User: A glutamate on one helix of the target, a GIY-YIG domain-containing protein from Gemella, meets both the framework and the loops of this nanobody. What holds the pair together?

Target: MTKSFMYVVKCSDDTLYAGYTTNILRRLEVHNEKKGAKYTKSRVPVILKYYEEFLTKSEAIKREYAFKQLKKENKLAYIQENLTQEKKNYIKEINAKLKEKNNAVFSTNTNRKP

Starting nanobody: QVQLQESGGGLVQAGDSLRLSCTTSGSIDGIQVYGWFRQAPGEEREFGASIWPGDLTSYADSVKGRFTISRDNAKNTVYLQMNSLKAEDTAVYYCAAAYRVRGARGRRYDYWGQGTQVTVSS

The two are predicted to dock like this:
């Protein structure tokens, strides 16, 4: 059964981007190859910040739309209220896999601050 | 300052329905989020439901499908409709509000009501 996700990434300029996918890791890889959305192409690398799983595409897209309507401070607060330990663990795993791929690409440099 | 007052609690039987109300007053125009929380004896306060701008709602897994949060801005009131009540729903129910939303850290809810007791007998 194909899972449906509303997901949220943090872009390189600290802005948020929300979207829909059936495969979170692959979708974020596409973003980081600058082949994702217009918004994210100039704001790579992205990292996973949040997600919600749904049984249907329709549910996920409806949730994505509602989330997009929130102001940024409300988006961050909503995420914090809904981040379970299970979601935190999954996000950590996804971001570790993205970091491994980014390290292979950015072997000598990083734009991360301490 | 924001004041929240819950009402509508009481003793009911398992399977019954009950609607809680939270009347808000004071400087409420800036409130961004309302929530319902509950605390059973000897346990930590737990999240039940929240309502966000644009009527985006969120529910704890334990109440999803049975509880519905809603609001009536004309009456400055937030509701929690509780259906198919179970003994484990017995708790003091608190209304909460966030006047200012903080980022990933800090306090999520700034104001809290006094609570209303819900007791579900089997």
């Amino acid at each position: 059964m194909t899972k449906s996700f509303m997901y949220v990434v943090k872009c390189s300029d600290d802005t948020l981007y929300a979207g829909y996918t059936t495969n979170i890791l692959r979708r974020l890889e596409v973003h980081n190859e600058k082949k994702g959305a217009k918004y994210t192409k100039s704001r790579v690398p992205v990292i996973l910040k949040y997600y919600e799983e749904f049984l249907t595409k329709s549910e996920a897209i409806k949730r994505e739309y509602a989330f997009k309507q929130l102001k940024k401070e409300n988006k961050l607060a909503y995420i914090q209220e809904n981040l379970t330990q299970e979601k935190k663990n999954y996000i950590k795993e996804i971001n570790a896999k993205l970091k491994e791929k980014n390290n292979a690409v950015f072997s000598t440099n990083t734009n991360r601050k301490p | 300052q924001v004041q929240l007052q819950e009402s509508g609690g009481g003793l009911v039987q398992a399977g019954d329905s009950l609607r809680l109300s939270c009347t808000t007053s004071g400087s409420i125009d800036g409130i961004q989020v309302y929530g319902w929380f509950r605390q059973a004896p000897g346990e930590e306060r737990e999240f039940g439901a929240s309502i966000w701008p644009g009527d985006l709602t969120s529910y704890a897994d334990s109440v999803k499908g049975r509880f519905t949060i809603s609001r009536d801005n004309a009456k400055n009131t937030v509701y929690l409709q509780m259906n198919s009540l179970k003994a484990e729903d017995t708790a003091v129910y608190y209304c909460a509000a966030a006047y200012r939303v903080r980022g990933a850290r800090g306090r999520r809810y700034d104001y809290w009501g006094q609570g209303t007791q819900v007791t579900v007998s089997s």

Model: The complexes are models, so every structure and binding outcome here is predicted rather than measured. Numbering runs sequentially along each chain, without an antibody scheme.

That glutamate is the target's Glu81. The binder's Ser50, Trp52 and Tyr109 hydrogen-bond to it, and its framework Phe47 rests against it. Nearby, the binder's Leu56 covers a largely hydrophobic patch. Every swap is in the binder, and each design is compared with the best so far, the baseline.

User: Does Trp52 to Met, with Arg102 to Gln, weaken binding?

Model: Yes, it is predicted to. Trp52, in CDR2, lies against the target's Asn74, Ala77, Tyr78 and Glu81, while Arg102, in CDR3, only grazes Ala77. No reliable pose emerges, plausibly because methionine lacks both the ring and the hydrogen-bond donor.

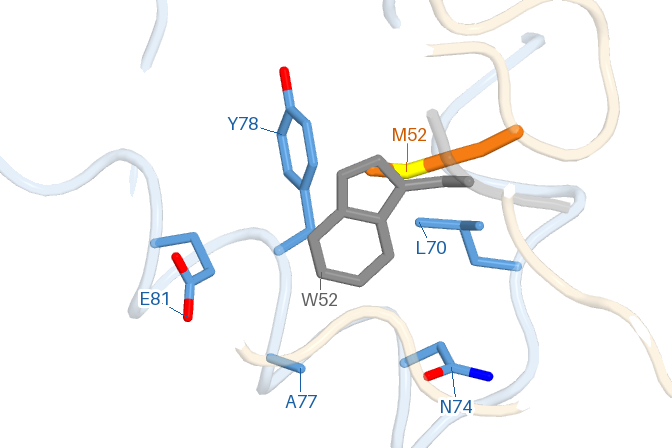
Trp52 to Met near the target's Asn74, Tyr78 and Glu81, with the old side chain gray, the new one orange and target residues blue. These views use one predicted model apiece and draw its polar contacts as dashes; the text counts only contacts that most of the models share.

User: Do Trp52 to Phe and Arg100 to Ser make a better or a worse binder?

Model: A worse one, in the models, with no settled placement. Arg100, in CDR3, has no stable contact to lose. Phenylalanine keeps a ring at 52 but cannot hydrogen-bond to the target's Glu81, which may matter.

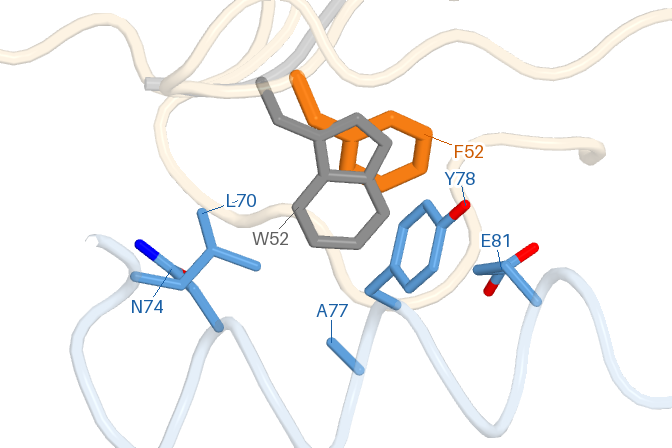
Trp52 to Phe beside the target's Tyr78 and Glu81.

User: Say we engineer in Ser58 to Leu and Gly106 to Asp. Gain, loss or no real change?

Model: A predicted loss. Ser58, in CDR2, hydrogen-bonds to the target's Asn82, whereas Gly106, in CDR3, makes no lasting contact. Leucine may crowd that polar spot, though the pose is too uncertain to tell.

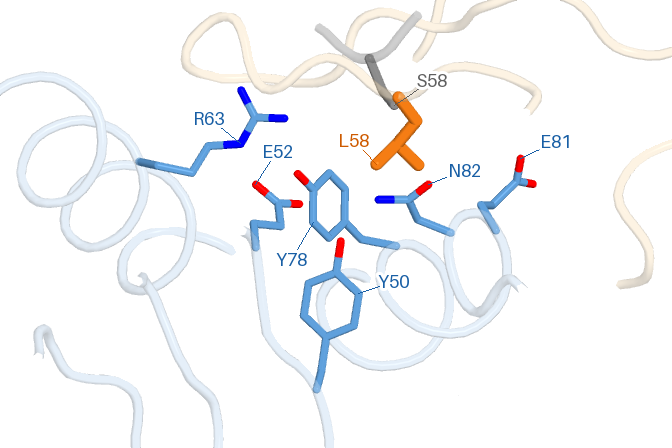
Ser58 to Leu near the target's Glu81 and Asn82.

User: Do Leu56 to Phe and Ser58 to Glu weaken binding?

Model: Yes, according to the prediction, which yields no dependable complex. Leu56, in CDR2, fits against the target's Arg63, Ala66, Leu70 and Tyr78. A rigid ring may fit poorly there, and a glutamate at 58 could repel the target's Glu81.

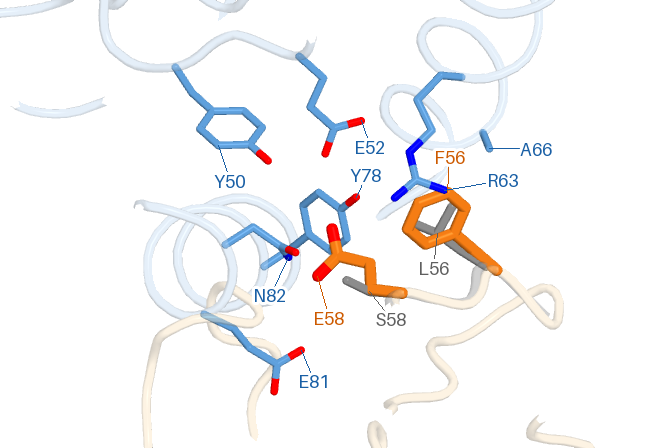
Leu56 to Phe and Ser58 to Glu, laid onto the earlier pose, near the target's Arg63, Tyr78 and Asn82.

User: Is the binder better or worse with Pro53 to Tyr and Leu56 to Asp?

Model: Predicted worse, and its position is unresolved. The original residues, both in CDR2, touch the target's Leu70. Burying aspartate's charge there is probably costly, and replacing proline could also loosen the loop.

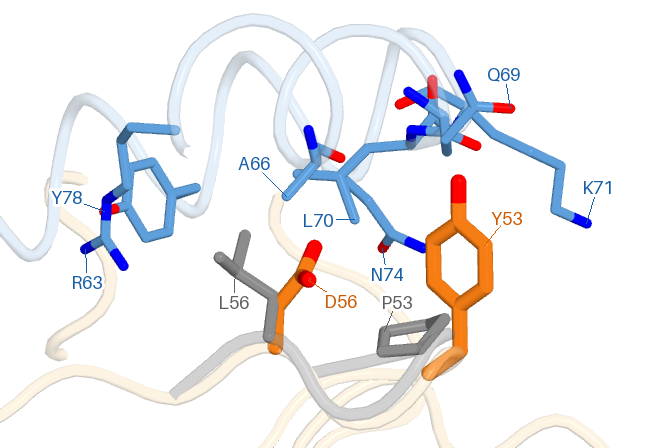
Pro53 to Tyr and Leu56 to Asp, overlaid on the earlier pose, near the target's Ala66 and Leu70.

User: Suppose we make Ser50 to Ala and Arg108 to Lys. Gain or loss?

Model: A computed loss, without a trustworthy pose. Alanine removes the CDR2 hydroxyl that bonds to the target's Glu81. That seems the likelier cause, since Arg108, in CDR3, has no regular partner and lysine keeps its charge.

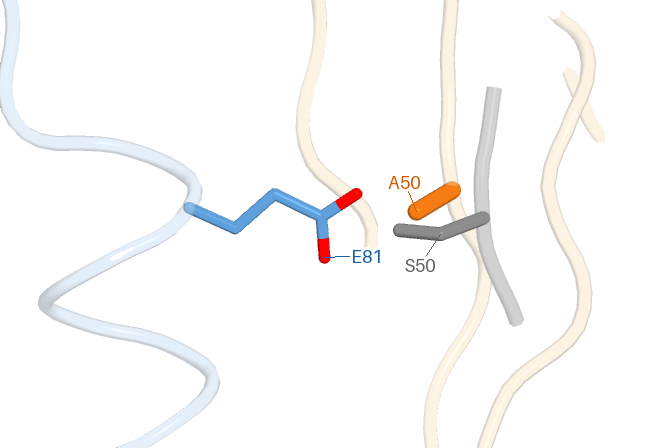
Ser50 to Ala beside the target's Glu81.

User: Does Trp52 to Gln, with Ala104 to Asn, weaken binding?

Model: Yes, it is expected to, and the docking is uncertain. Ala104, in CDR3, only brushes the target's Leu76 and Gln80. Glutamine can donate a hydrogen bond but lacks tryptophan's broad face, suggesting that a donor alone is insufficient at 52.

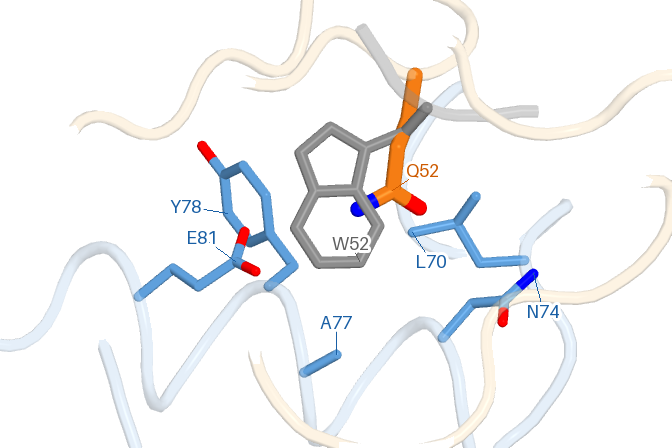
Trp52 to Gln near the target's Asn74, Tyr78 and Glu81.

User: Would Ser58 to Asp and Arg108 to Glu give a better or a worse binder?

Model: A worse one, by prediction, with no clear binding mode. Both add negative charge, and the aspartate replaces Asn82's hydrogen-bond partner close to the target's Glu81. Repulsion is a reasonable guess.

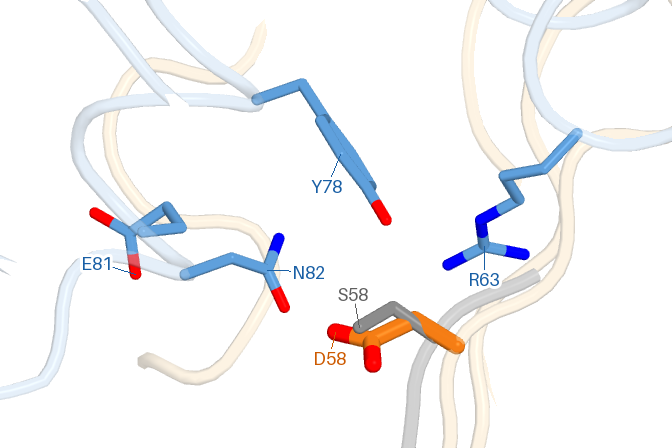
Ser58 to Asp near the target's Glu81 and Asn82.

User: Say we introduce Ser50 to Asp and Tyr109 to Arg. Gain or loss?

Model: A modelled loss, with no convincing pose. Ser50 and CDR3's Tyr109 each offer a hydroxyl to the target's Glu81. Arginine could in principle pair with that glutamate, but aspartate would confront it with a like charge.

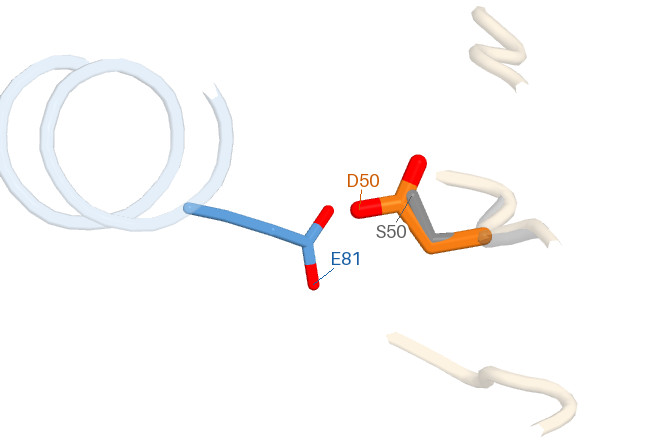
Ser50 to Asp, placed on the earlier pose, beside the target's Glu81.

User: Do Trp52 to Tyr and Arg100 to Val weaken binding?

Model: No, they are predicted to strengthen it greatly, and this design becomes the baseline. Tyr52 keeps the Glu81 hydrogen bond, adds one to the backbone of the target's Tyr78, and trades contact with Ala77 for Leu70. Val100 packs against the target's Lys71, Glu73 and Asn74, where arginine had no steady hold.

The binder's Tyr99 and Val101 also gain backbone bonds to Asn74, while its Gln32, Thr57 and Tyr109 lose their hydrogen bonds. A tighter seating of both loops may explain the gain, but neither swap can be credited alone.

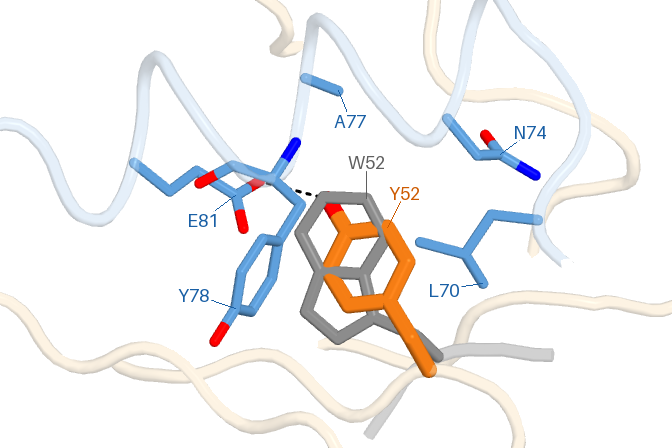
Trp52 to Tyr among the target's Leu70, Asn74, Tyr78 and Glu81.

User: Do Pro53 to Leu and Tyr109 to Arg make a better or a worse binder?

Model: A far worse one, as modelled, with no stable placement. Pro53 rests on the target's Leu70, and Tyr109 now only skims Glu81. Those modest contacts do not explain so large a drop.

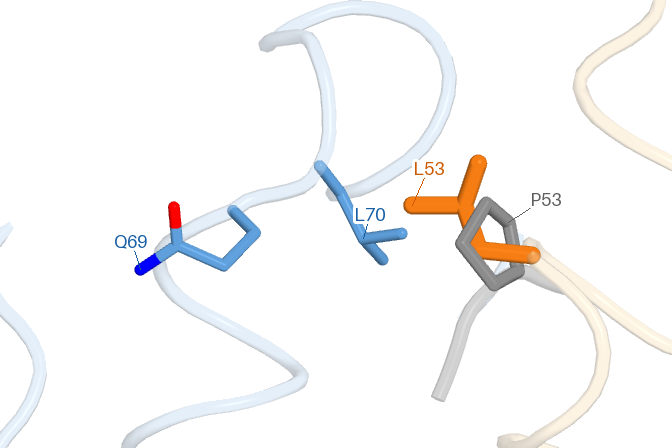
Pro53 to Leu, laid onto the earlier pose, near the target's Gln69 and Leu70.

User: Say we combine Tyr52 to Phe with Leu56 to Ala. Gain or loss?

Model: A large predicted loss, leaving the pose undetermined. Phenylalanine removes the hydroxyl available to the target's Glu81 and Tyr78 backbone. Alanine is probably too short to cover Leu56's patch, which now includes the target's Phe67. Either could be responsible.

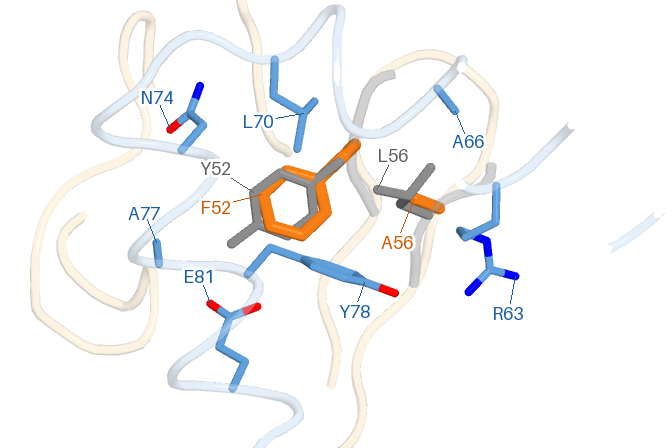
Tyr52 to Phe and Leu56 to Ala, overlaid on the earlier pose, near the target's Leu70, Tyr78 and Glu81.

User: Do Gln32 to Glu and Val100 to Thr weaken binding?

Model: Yes, the models say so. Gln32, in CDR1, hardly reaches the target's Asn74, whereas Glu32 bonds to it and to the Lys71 backbone, and touches Leu70. Thr100, however, keeps only Glu73 from valine's partners. The lost nonpolar packing may outweigh the added bonds.

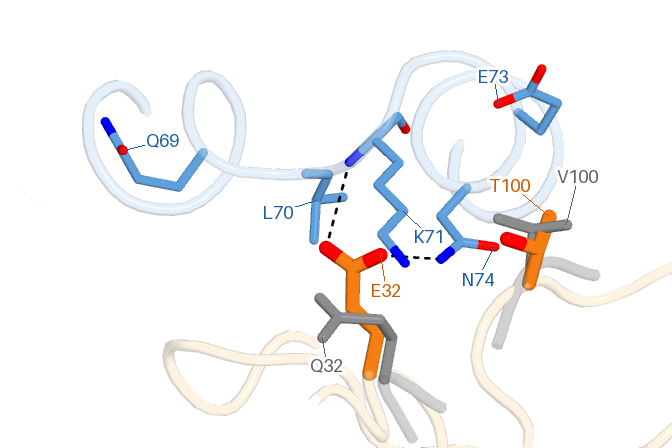
Gln32 to Glu and Val100 to Thr around the target's Lys71, Glu73 and Asn74.

User: Is the binder better or worse with Tyr52 to His and Val100 to Asn?

Model: Predicted far worse, with no credible pose. Histidine has a ring and a donor but may not reach the target's Glu81 as tyrosine does. Asparagine puts a polar group where valine packs against Lys71, Glu73 and Asn74.

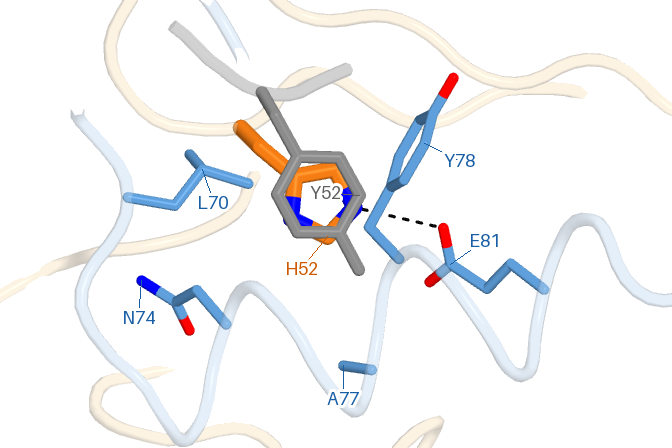
Tyr52 to His near the target's Tyr78 and Glu81.

User: Suppose we engineer in Pro53 to Leu and Tyr99 to Asn. Gain or loss?

Model: A predicted gain, making this the baseline. Asn99, in CDR3, keeps the backbone bond to the target's Asn74 and adds a bond to Lys71. Leu53 only grazes Ala66, Gln69 and Leu70, but the binder's Gln32 now packs against Leu70 and bonds to the Gln69 and Lys71 backbones. Val100 and Val101 lose some packing.

The new polar contacts may drive the gain. Leucine can evidently be tolerated at 53, which casts suspicion on Tyr109 to Arg in the earlier pairing.

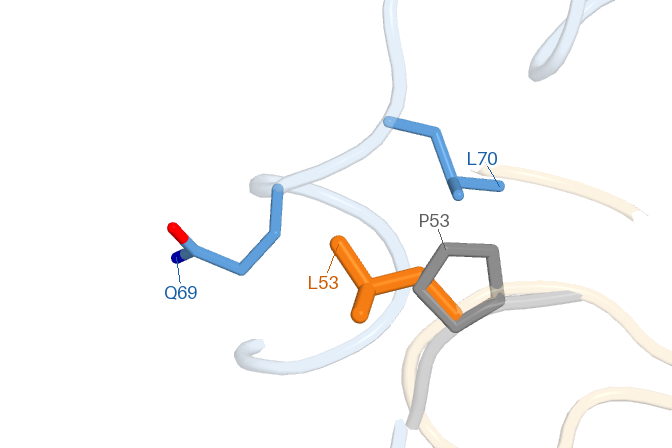
Pro53 to Leu beside the target's Gln69 and Leu70.

User: Does Leu56 to Ile, with Arg105 to Gln, weaken binding?

Model: Yes, it is computed to. Isoleucine touches the same target residues as leucine: Arg63, Ala66, Phe67 and Tyr78. In CDR3, Arg105 brushes Gln80 and Glu81, and glutamine only Gln80. The contacts explain little, though branching at 56 or the lost positive charge could matter.

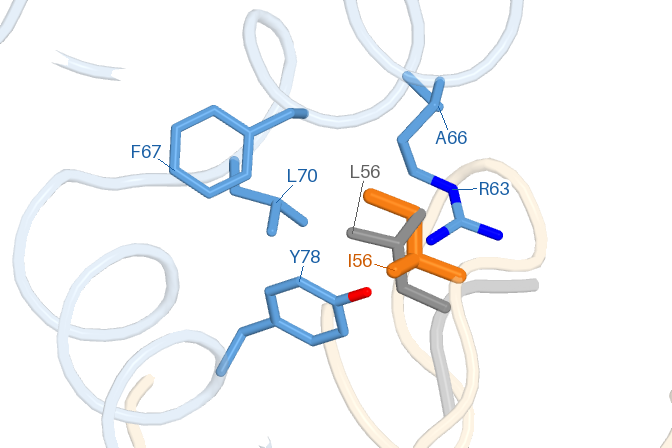
Leu56 to Ile against the target's Arg63, Ala66, Phe67 and Tyr78.

User: Do Leu56 to Met and Ser58 to Gly make a better or a worse binder?

Model: A better one, in the prediction, and both swaps carry forward. Met56 keeps leucine's partners and also reaches the target's Leu70. Gly58 gives up packing on Glu81 and the bond to Asn82, but the binder's Thr57 backbone now bonds to Asn82. Leu53 settles onto Leu70 and Tyr52 regains its bond to the Tyr78 backbone, while Gln32 and Asn99 lose some contact with Lys71. Together, flexible methionine and tiny glycine may let CDR2 sit closer.

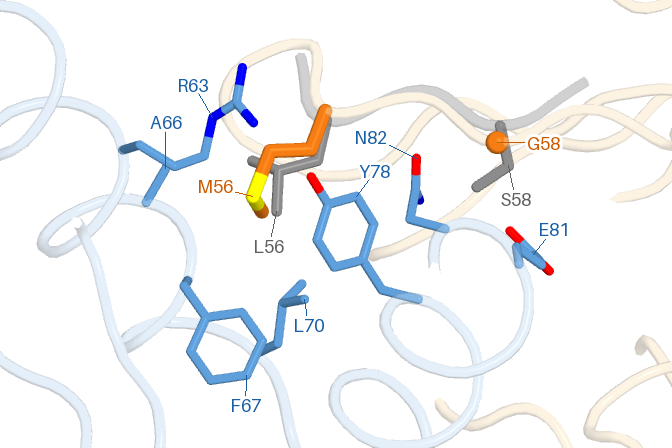
Leu56 to Met and Ser58 to Gly near the target's Phe67, Leu70, Tyr78 and Asn82.

User: Which design is best overall, and what does this target want?

Model: That last one, with Tyr52, Leu53, Met56, Gly58, Asn99 and Val100. It is predicted to bind far better than the start, with a confidently modelled interface.

Final nanobody: QVQLQESGGGLVQAGDSLRLSCTTSGSIDGIQVYGWFRQAPGEEREFGASIYLGDMTGYADSVKGRFTISRDNAKNTVYLQMNSLKAEDTAVYYCAAANVVRGARGRRYDYWGQGTQVTVSS

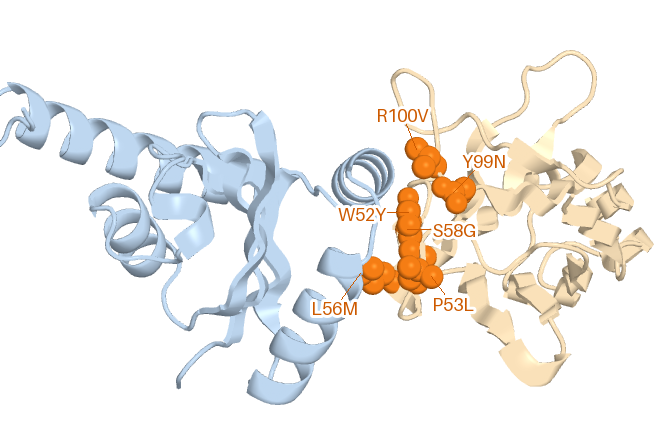
The final complex, target pale blue and binder pale orange, with side chains that differ from the start as orange spheres.

The swaps come in pairs, so individual preferences are inferences. Around the target's Glu81, the predictions favor Phe47 for packing, a small hydroxyl at 50, and a large ring with a far-reaching donor at 52, especially tyrosine. Over the target's Ala66, Phe67, Leu70 and Tyr78, they favor a flexible hydrophobic chain at 56, with Leu53 alongside and a tiny residue at 58. Along the target's Gln69 to Asn74, they favor Gln32's hydrogen bonds, compact nonpolar Val100, and backbone bonds from Asn99 and Val101.

They disfavor acidic residues at 50, 56 or 58, bulk at 58, a short or rigid side chain at 56, polar replacements for Val100, arginine at 109, and anything at 52 that sacrifices the ring, the donor or the reach.